A phenylalanine ring, exposed on a strand beside a second phenylalanine, marked this site on the molybdopterin synthase sulfur carrier subunit from Pseudomonadota. Against it lay a helical minibinder of 71 residues. All structures and binding changes described here came from computation, and none was observed experimentally.

Target: MNHAVRILYFASLREHVGIAEEDLRIDAGTTVHHLLERLRARDSTWAQALGPSQRIMVSVNQELARPETPLGAGDEVAFFPPVTGG

Starting binder: MSLMEEAIELLKRIASKSKEDKELAKEISSTLKKAKTRKDYRELAKRVTEIAKEEGDDDFYILAVIIRSLP

Here is the predicted structure of the unmutated complex.
Amino acid sequence: MNHAVRILYFASLREHVGIAEEDLRIDAGTTVHHLLERLRARDSTWAQALGPSQRIMVSVNQELARPETPLGAGDEVAFFPPVTGG
Amino acid sequence: MSLMEEAIELLKRIASKSKEDKELAKEISSTLKKAKTRKDYRELAKRVTEIAKEEGDDDFYILAVIIRSLP
């Protein structure tokens, strides 16, 4: 059974990938890591923006998440760069 | 860098954008310093989310997520 999540892209990530949000269908059992792999596989722009060498912060329903965090139907997943300053 | 340090750095960035944002950042910083419990952090994060919607500024949304996640 397929589930959909709402994905938000913030700050330099939004500018890099060119969209602010999208809905994406996911399979049951999909984790944050799985979602990142799927997004990275789209093309070279997405691979650069979300690549494994990039420090990316991820939230699920407005709480910071880990790569193993499972995703469910209706979840809001946000990607943003780490805060720079130091 | 700890989540609290991330929040403080983001507040500094917000404060540099405009006089209005500086005043909002000061208010949020003051409330954050007084917070003692997870409930306090979640209440503040909810207020910051509302500010993010009104301002249309990504940094307020990101700040809300960080504050909500404080232990």

The binder's fourth helix ran across target Phe10 and Phe80 to the loop carrying Gln62, Glu63 and Leu64, while its first helix met the target's tail around Val83. Each variant was made from the template, meaning the best binder up to that point.

## Variant 1: E6Q/E9I/Y61W

Before E6Q/E9I/Y61W, Glu6 grazed target Val83, Glu9 lay against target Gly85, and Tyr61 touched target Leu8 and Phe10 while hydrogen bonding to Glu76. Predicted affinity was higher, and the variant became the template.

Gln6 now rested on target Val83, Ile9 on Val83 and Thr84, and Trp61 on Phe10, Ala78 and Phe80. Removing charges beside a valine and offering the phenylalanines a broader ring may both have helped, but the mutations were not tested separately.

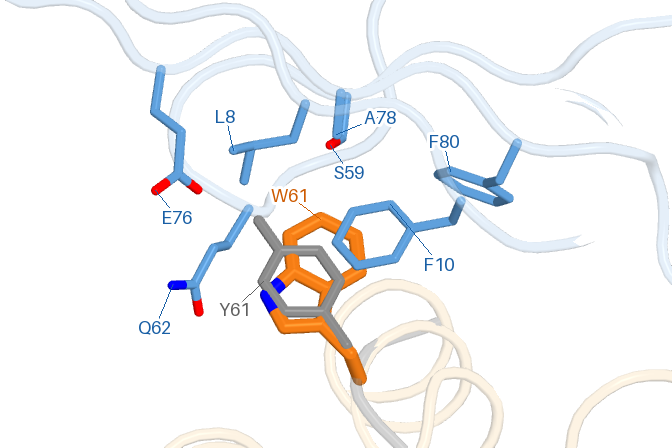
Y61W, with the old side chain gray, the new one orange, and target residues including Phe10, Glu76 and Phe80 blue. The close-ups each come from a single predicted structure, whose polar contacts are dashed; some don't hold up in repeat predictions, and the text doesn't count them.

## Variant 2: Q6N/I9K/L10G/V65M

Q6N/I9K/L10G/V65M changed three residues touching target Val83, along with Val65, which sat against target Ser59, Gln62 and Leu64. The calculation strongly disfavored the set and gave no reliable bound arrangement. Glycine may have loosened the first helix while removing a nonpolar contact, though any of the mutations could have contributed.

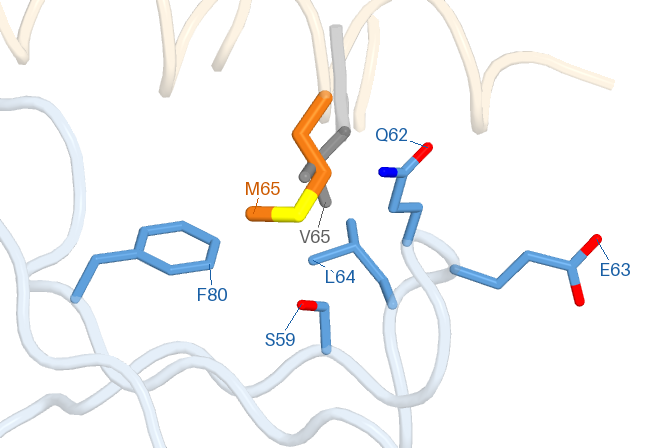
V65M beside target Ser59, Gln62, Leu64 and Phe80.

## Variant 3: V65H

V65H replaced only the valine lying against target Ser59, Gln62 and Leu64. It was predicted to weaken binding greatly. His65 hydrogen bonded to target Ser59 and touched Gln62 and Phe80 but left Leu64, and binder Trp61 lost target Ala78 and Phe80. The larger, polar ring probably disturbed more packing than its hydrogen bond could repay.

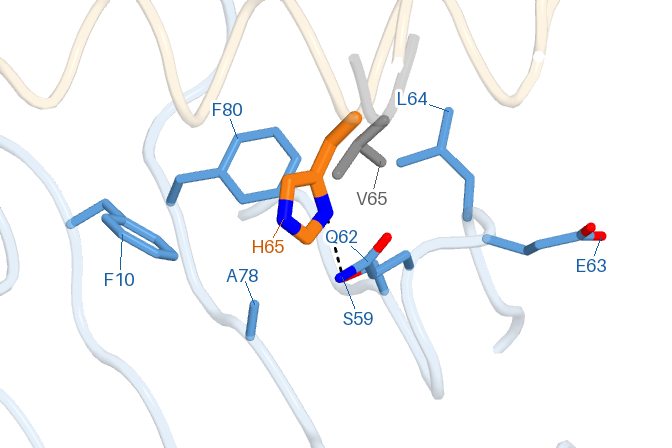
V65H among target Ser59, Gln62, Leu64 and Phe80.

## Variant 4: Q6K/I66V/R68L

In Q6K/I66V/R68L, the outgoing Gln6 had touched target Val83, Ile66 had just brushed it, and Arg68 had lain along target Gln62 and Glu63, hydrogen bonding to the former. Predicted affinity was much lower.

Lys6 added contact with target Met57, which Val66 grazed, and Leu68 touched Gln62 without hydrogen bonding. Binder Arg42 also lost its salt bridge to target Glu63, so a poorer polar hold on this loop was a plausible cause.

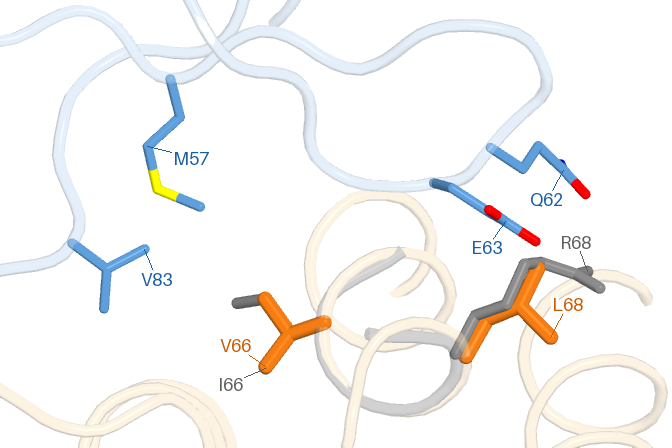
R68L and I66V with target Met57, Gln62, Glu63 and Val83.

## Variant 5: S69W

S69W exchanged a serine that touched target Leu64 and hydrogen bonded to its backbone. The mutation was expected to hurt badly, and the binder could not be placed with confidence. An indole was probably too bulky for a position so near the target's main chain.

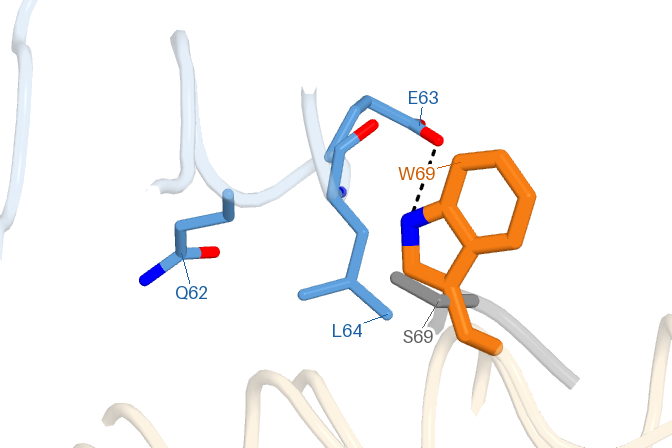
S69W beside target Gln62, Glu63 and Leu64.

## Variant 6: R42P/D58L/V65L

R42P/D58L/V65L altered Arg42, paired with target Glu63, and Val65, seated against the same loop. It also replaced Asp58, which touched target Phe10, hydrogen bonded to the Ala11 backbone and formed a salt bridge with Arg14. Predicted affinity fell steeply, with no dependable complex to inspect. Losing the charge pairs and putting proline into a helix were both possible causes.

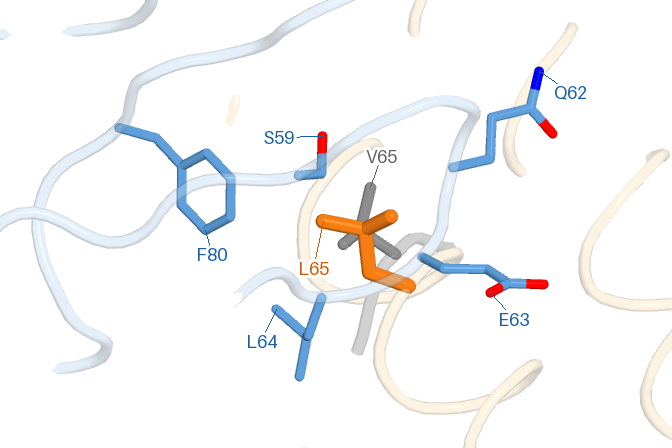
V65L near target Ser59, Gln62, Leu64 and Phe80.

## Variant 7: S69N

S69N put an amide in place of the hydroxyl bonded to the backbone of target Leu64. It was predicted to strengthen binding and joined the template.

Asn69 hydrogen bonded to the backbones of both target Gln62 and Leu64, and lay against Glu63 and Leu64. Binder Arg68 traded its hydrogen bond to target Gln62 for a salt bridge with Glu63, while Val65 lost touch with target Ser59. Asparagine apparently had the length and polarity to engage more of the loop's main chain.

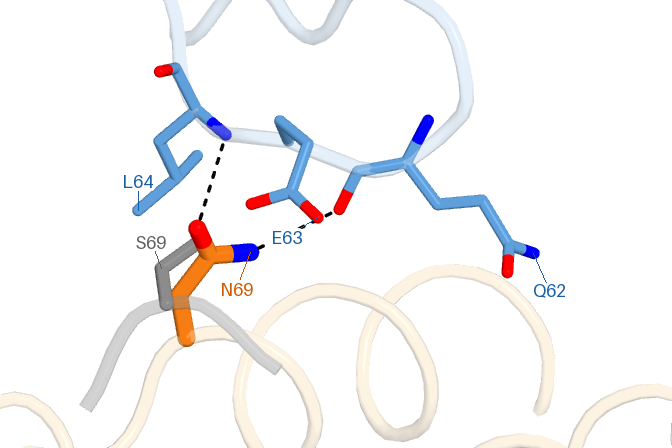
S69N with target Gln62, Glu63 and Leu64.

## Variant 8: Q6N/D58V/I62Y/N69M

Q6N/D58V/I62Y/N69M spanned the interface: Gln6 had met target Val83, Asp58 target Ala11 and Arg14, Ile62 both phenylalanines, and Asn69 the loop backbone. The combination was heavily disfavored by the calculation, and its placement was uncertain. Valine and methionine could not supply the former side-chain hydrogen bonds, and tyrosine may have crowded the target's rings.

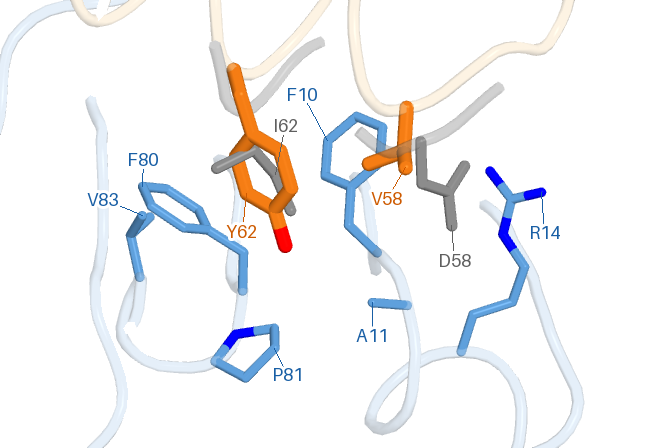
I62Y and D58V near target Phe10, Ala11, Arg14 and Phe80.

## Variant 9: L3S/R42D/I62N/V65H

L3S/R42D/I62N/V65H replaced Leu3 on target Leu64, Arg42 opposite target Glu63, and Ile62 and Val65, which shared target Phe80. Binding was predicted to weaken sharply, and no trustworthy complex emerged. Polar groups probably suited the greasy surface poorly, and Asp42 may have repelled target Glu63.

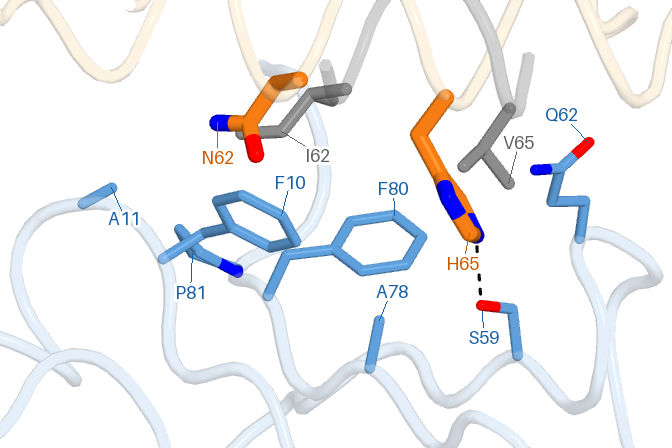
V65H and I62N beside target Phe10, Ser59, Gln62 and Phe80.

## Variant 10: Q6E/R42N/W61L/R68N

Before Q6E/R42N/W61L/R68N, Gln6 touched target Val83, Trp61 leaned on target Phe10, and both arginines paired with target Glu63. Predicted affinity was far lower, and the new contacts could not be established. Leaving that glutamate without its positive partners may have been costly, as may removing the large ring.

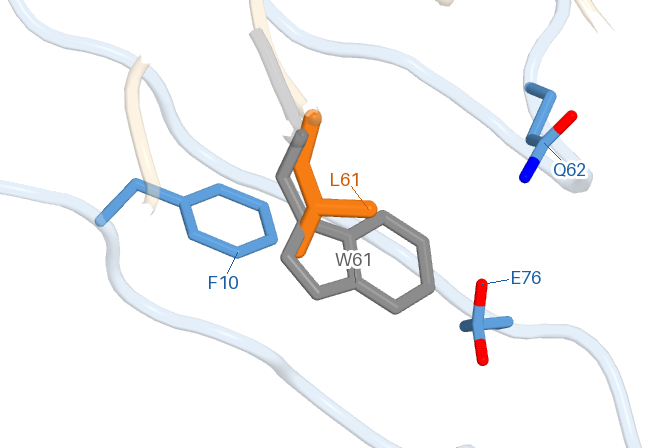
W61L with target Phe10, Gln62 and Glu76.

## Variant 11: L3E/L10Q/I62V

L3E/L10Q/I62V changed the side chains covering target Leu64, Val83 and the phenylalanine pair, respectively. These mutations were expected to hurt severely and yielded no reliable bound structure. Each made a hydrophobic residue more polar or smaller, which suggested a loss of buried nonpolar surface.

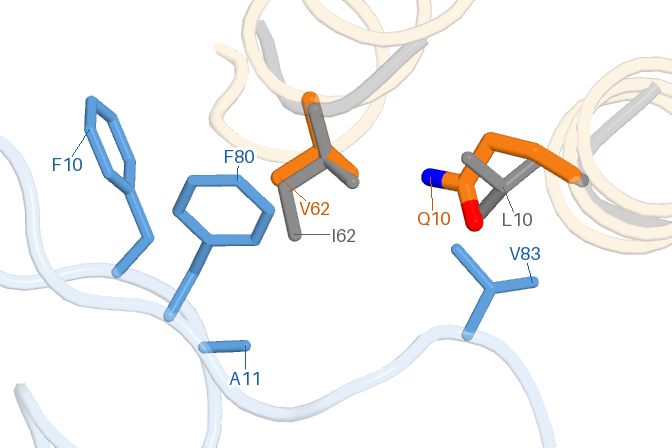
I62V and L10Q near target Phe10, Phe80 and Val83.

## Variant 12: N69Y

N69Y replaced the amide bonded to the backbones of target Gln62 and Leu64. The calculation strongly disfavored it and left the binder's position unresolved. As with tryptophan, there seemed to be too little room for a ring.

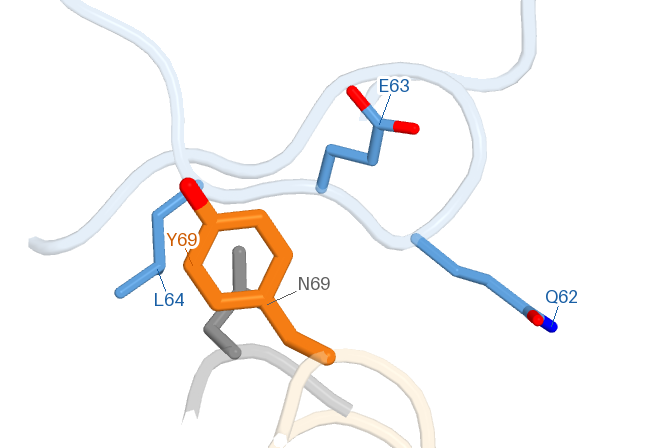
N69Y alongside target Gln62, Glu63 and Leu64.

## Variant 13: N69Q

N69Q kept the amide that engaged the target's loop backbone but lengthened its stalk by one methylene. Predicted affinity dropped far below the template's. Gln69 still touched target Glu63 and Leu64, but the backbone hydrogen bonds vanished. Binder Leu3 also lost target Leu64, and Val65 lost target Phe80. The amide's reach therefore appeared to matter as much as its chemistry.

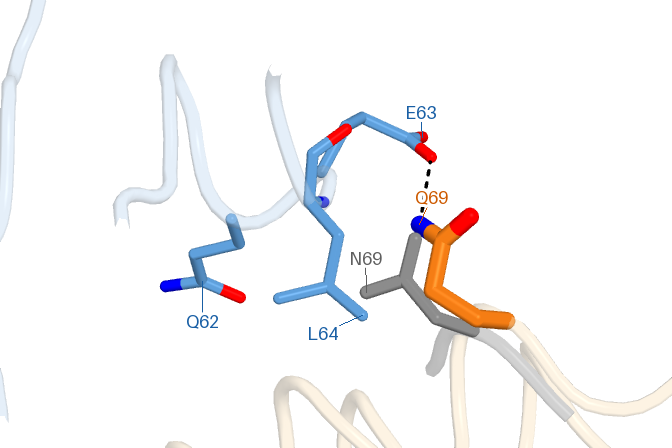
N69Q facing target Gln62, Glu63 and Leu64.

## Variant 14: V65S/R68L/N69Y

V65S/R68L/N69Y altered Val65 on target Gln62, Leu64 and Phe80, Arg68 at target Glu63, and Asn69 at the loop backbone. It was predicted to weaken binding greatly, and no convincing arrangement was found. Tyr69 had been disfavored alone and might have sufficed, so little could be learned about the other mutations.

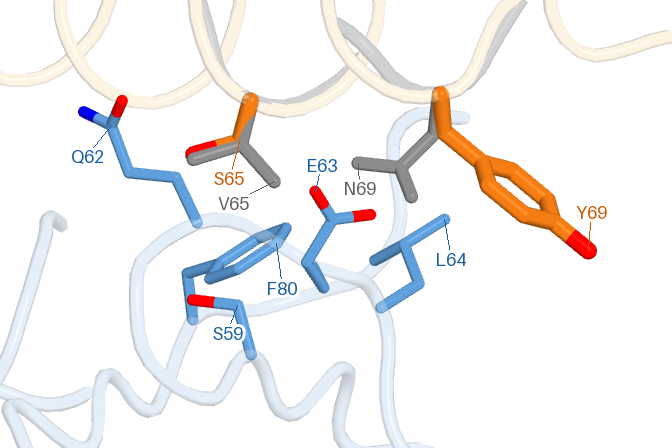
N69Y and V65S, laid onto the template's pose, near target Gln62, Leu64 and Phe80.

## Variant 15: M1I/I9T/R68Y

Ahead of M1I/I9T/R68Y, Met1 touched target Thr84, Ile9 touched target Val83, and Arg68 lay on target Gln62 while pairing with Glu63. Predicted affinity was lower. The replacements kept those neighbors, but Tyr68 could form no salt bridge, and binder Val65 lost target Gln62. The missing charge was a reasonable explanation, though it was not isolated.

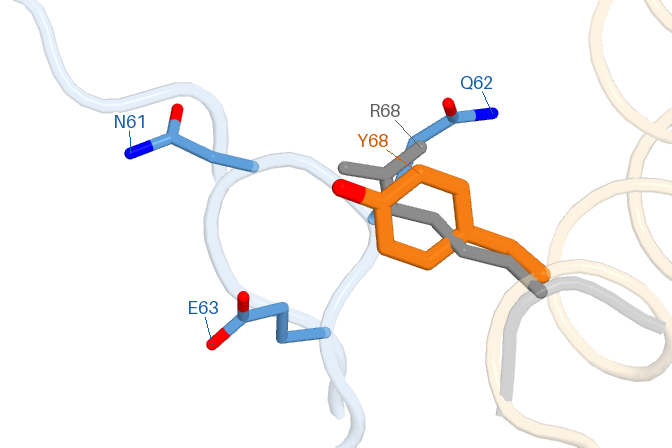
R68Y beside target Asn61, Gln62 and Glu63.

## Variant 16: L10F

L10F enlarged a leucine resting on target Val83. The change was expected to hurt considerably. The new ring still touched Val83, and binder Met1 gained contact with target Gly85, so the contacts did not explain the result.

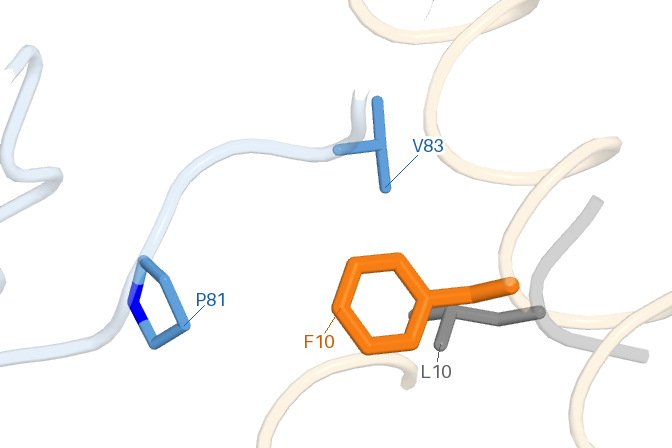
L10F with target Pro81 and Val83.

## Variant 17: E23K/K33S/T49I/I66L

In E23K/K33S/T49I/I66L, Glu23 and Lys33 had made no lasting target contact, Thr49 had hydrogen bonded to target Gln62, and Ile66 had grazed target Val83. The calculation favored the variant, and all four mutations were kept.

Lys23 and Ser33 likewise found no steady partner, Ile49 rested against target Gln62, and Leu66 brushed target Met57 and Val83. Binder Gln6 gained a hydrogen bond to the target Val83 backbone. A subtle resettling of the helices may have helped, but no single mutation could be credited.

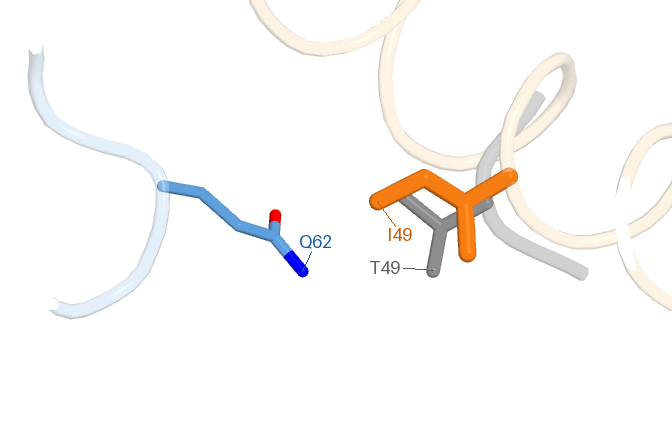
T49I beside target Gln62.

## What the target wanted

Variant 17 was the best design overall, with predicted affinity far above that of the start. It carried E6Q/E9I/E23K/K33S/T49I/Y61W/I66L/S69N.

Final binder: MSLMEQAIILLKRIASKSKEDKKLAKEISSTLSKAKTRKDYRELAKRVIEIAKEEGDDDFWILAVLIRNLP

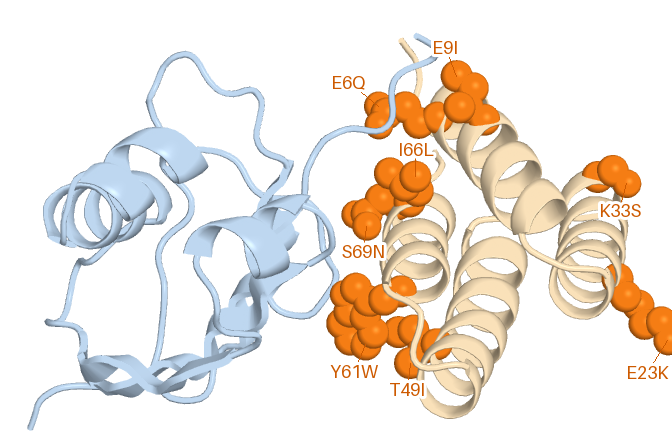
The final complex, with the target pale blue, the binder pale orange, and side chains that differ from the start as orange spheres.

The predictions favored a nonpolar center on the binder's fourth helix: Trp61 on target Phe10, Ile62 across target Phe10 and Phe80, and a compact Val65 against target Gln62, Leu64 and Phe80. Around it, binder Leu3 covered target Leu64, Ile49 met target Gln62, and the uncharged Gln6, Ile9 and Leu10 gathered at target Val83.

Polar anchors flanked that center. Binder Asp58 engaged target Arg14 and the Ala11 backbone, Arg42 and Arg68 paired with target Glu63, and the short amide of Asn69 reached the loop backbone.

The clearest things to avoid, each disfavored alone, were glutamine, tyrosine or tryptophan at binder position 69, histidine at 65 and phenylalanine at 10. The predictions also favored keeping the salt bridges and the aliphatic contacts, although that advice rested mainly on mutations made in combination.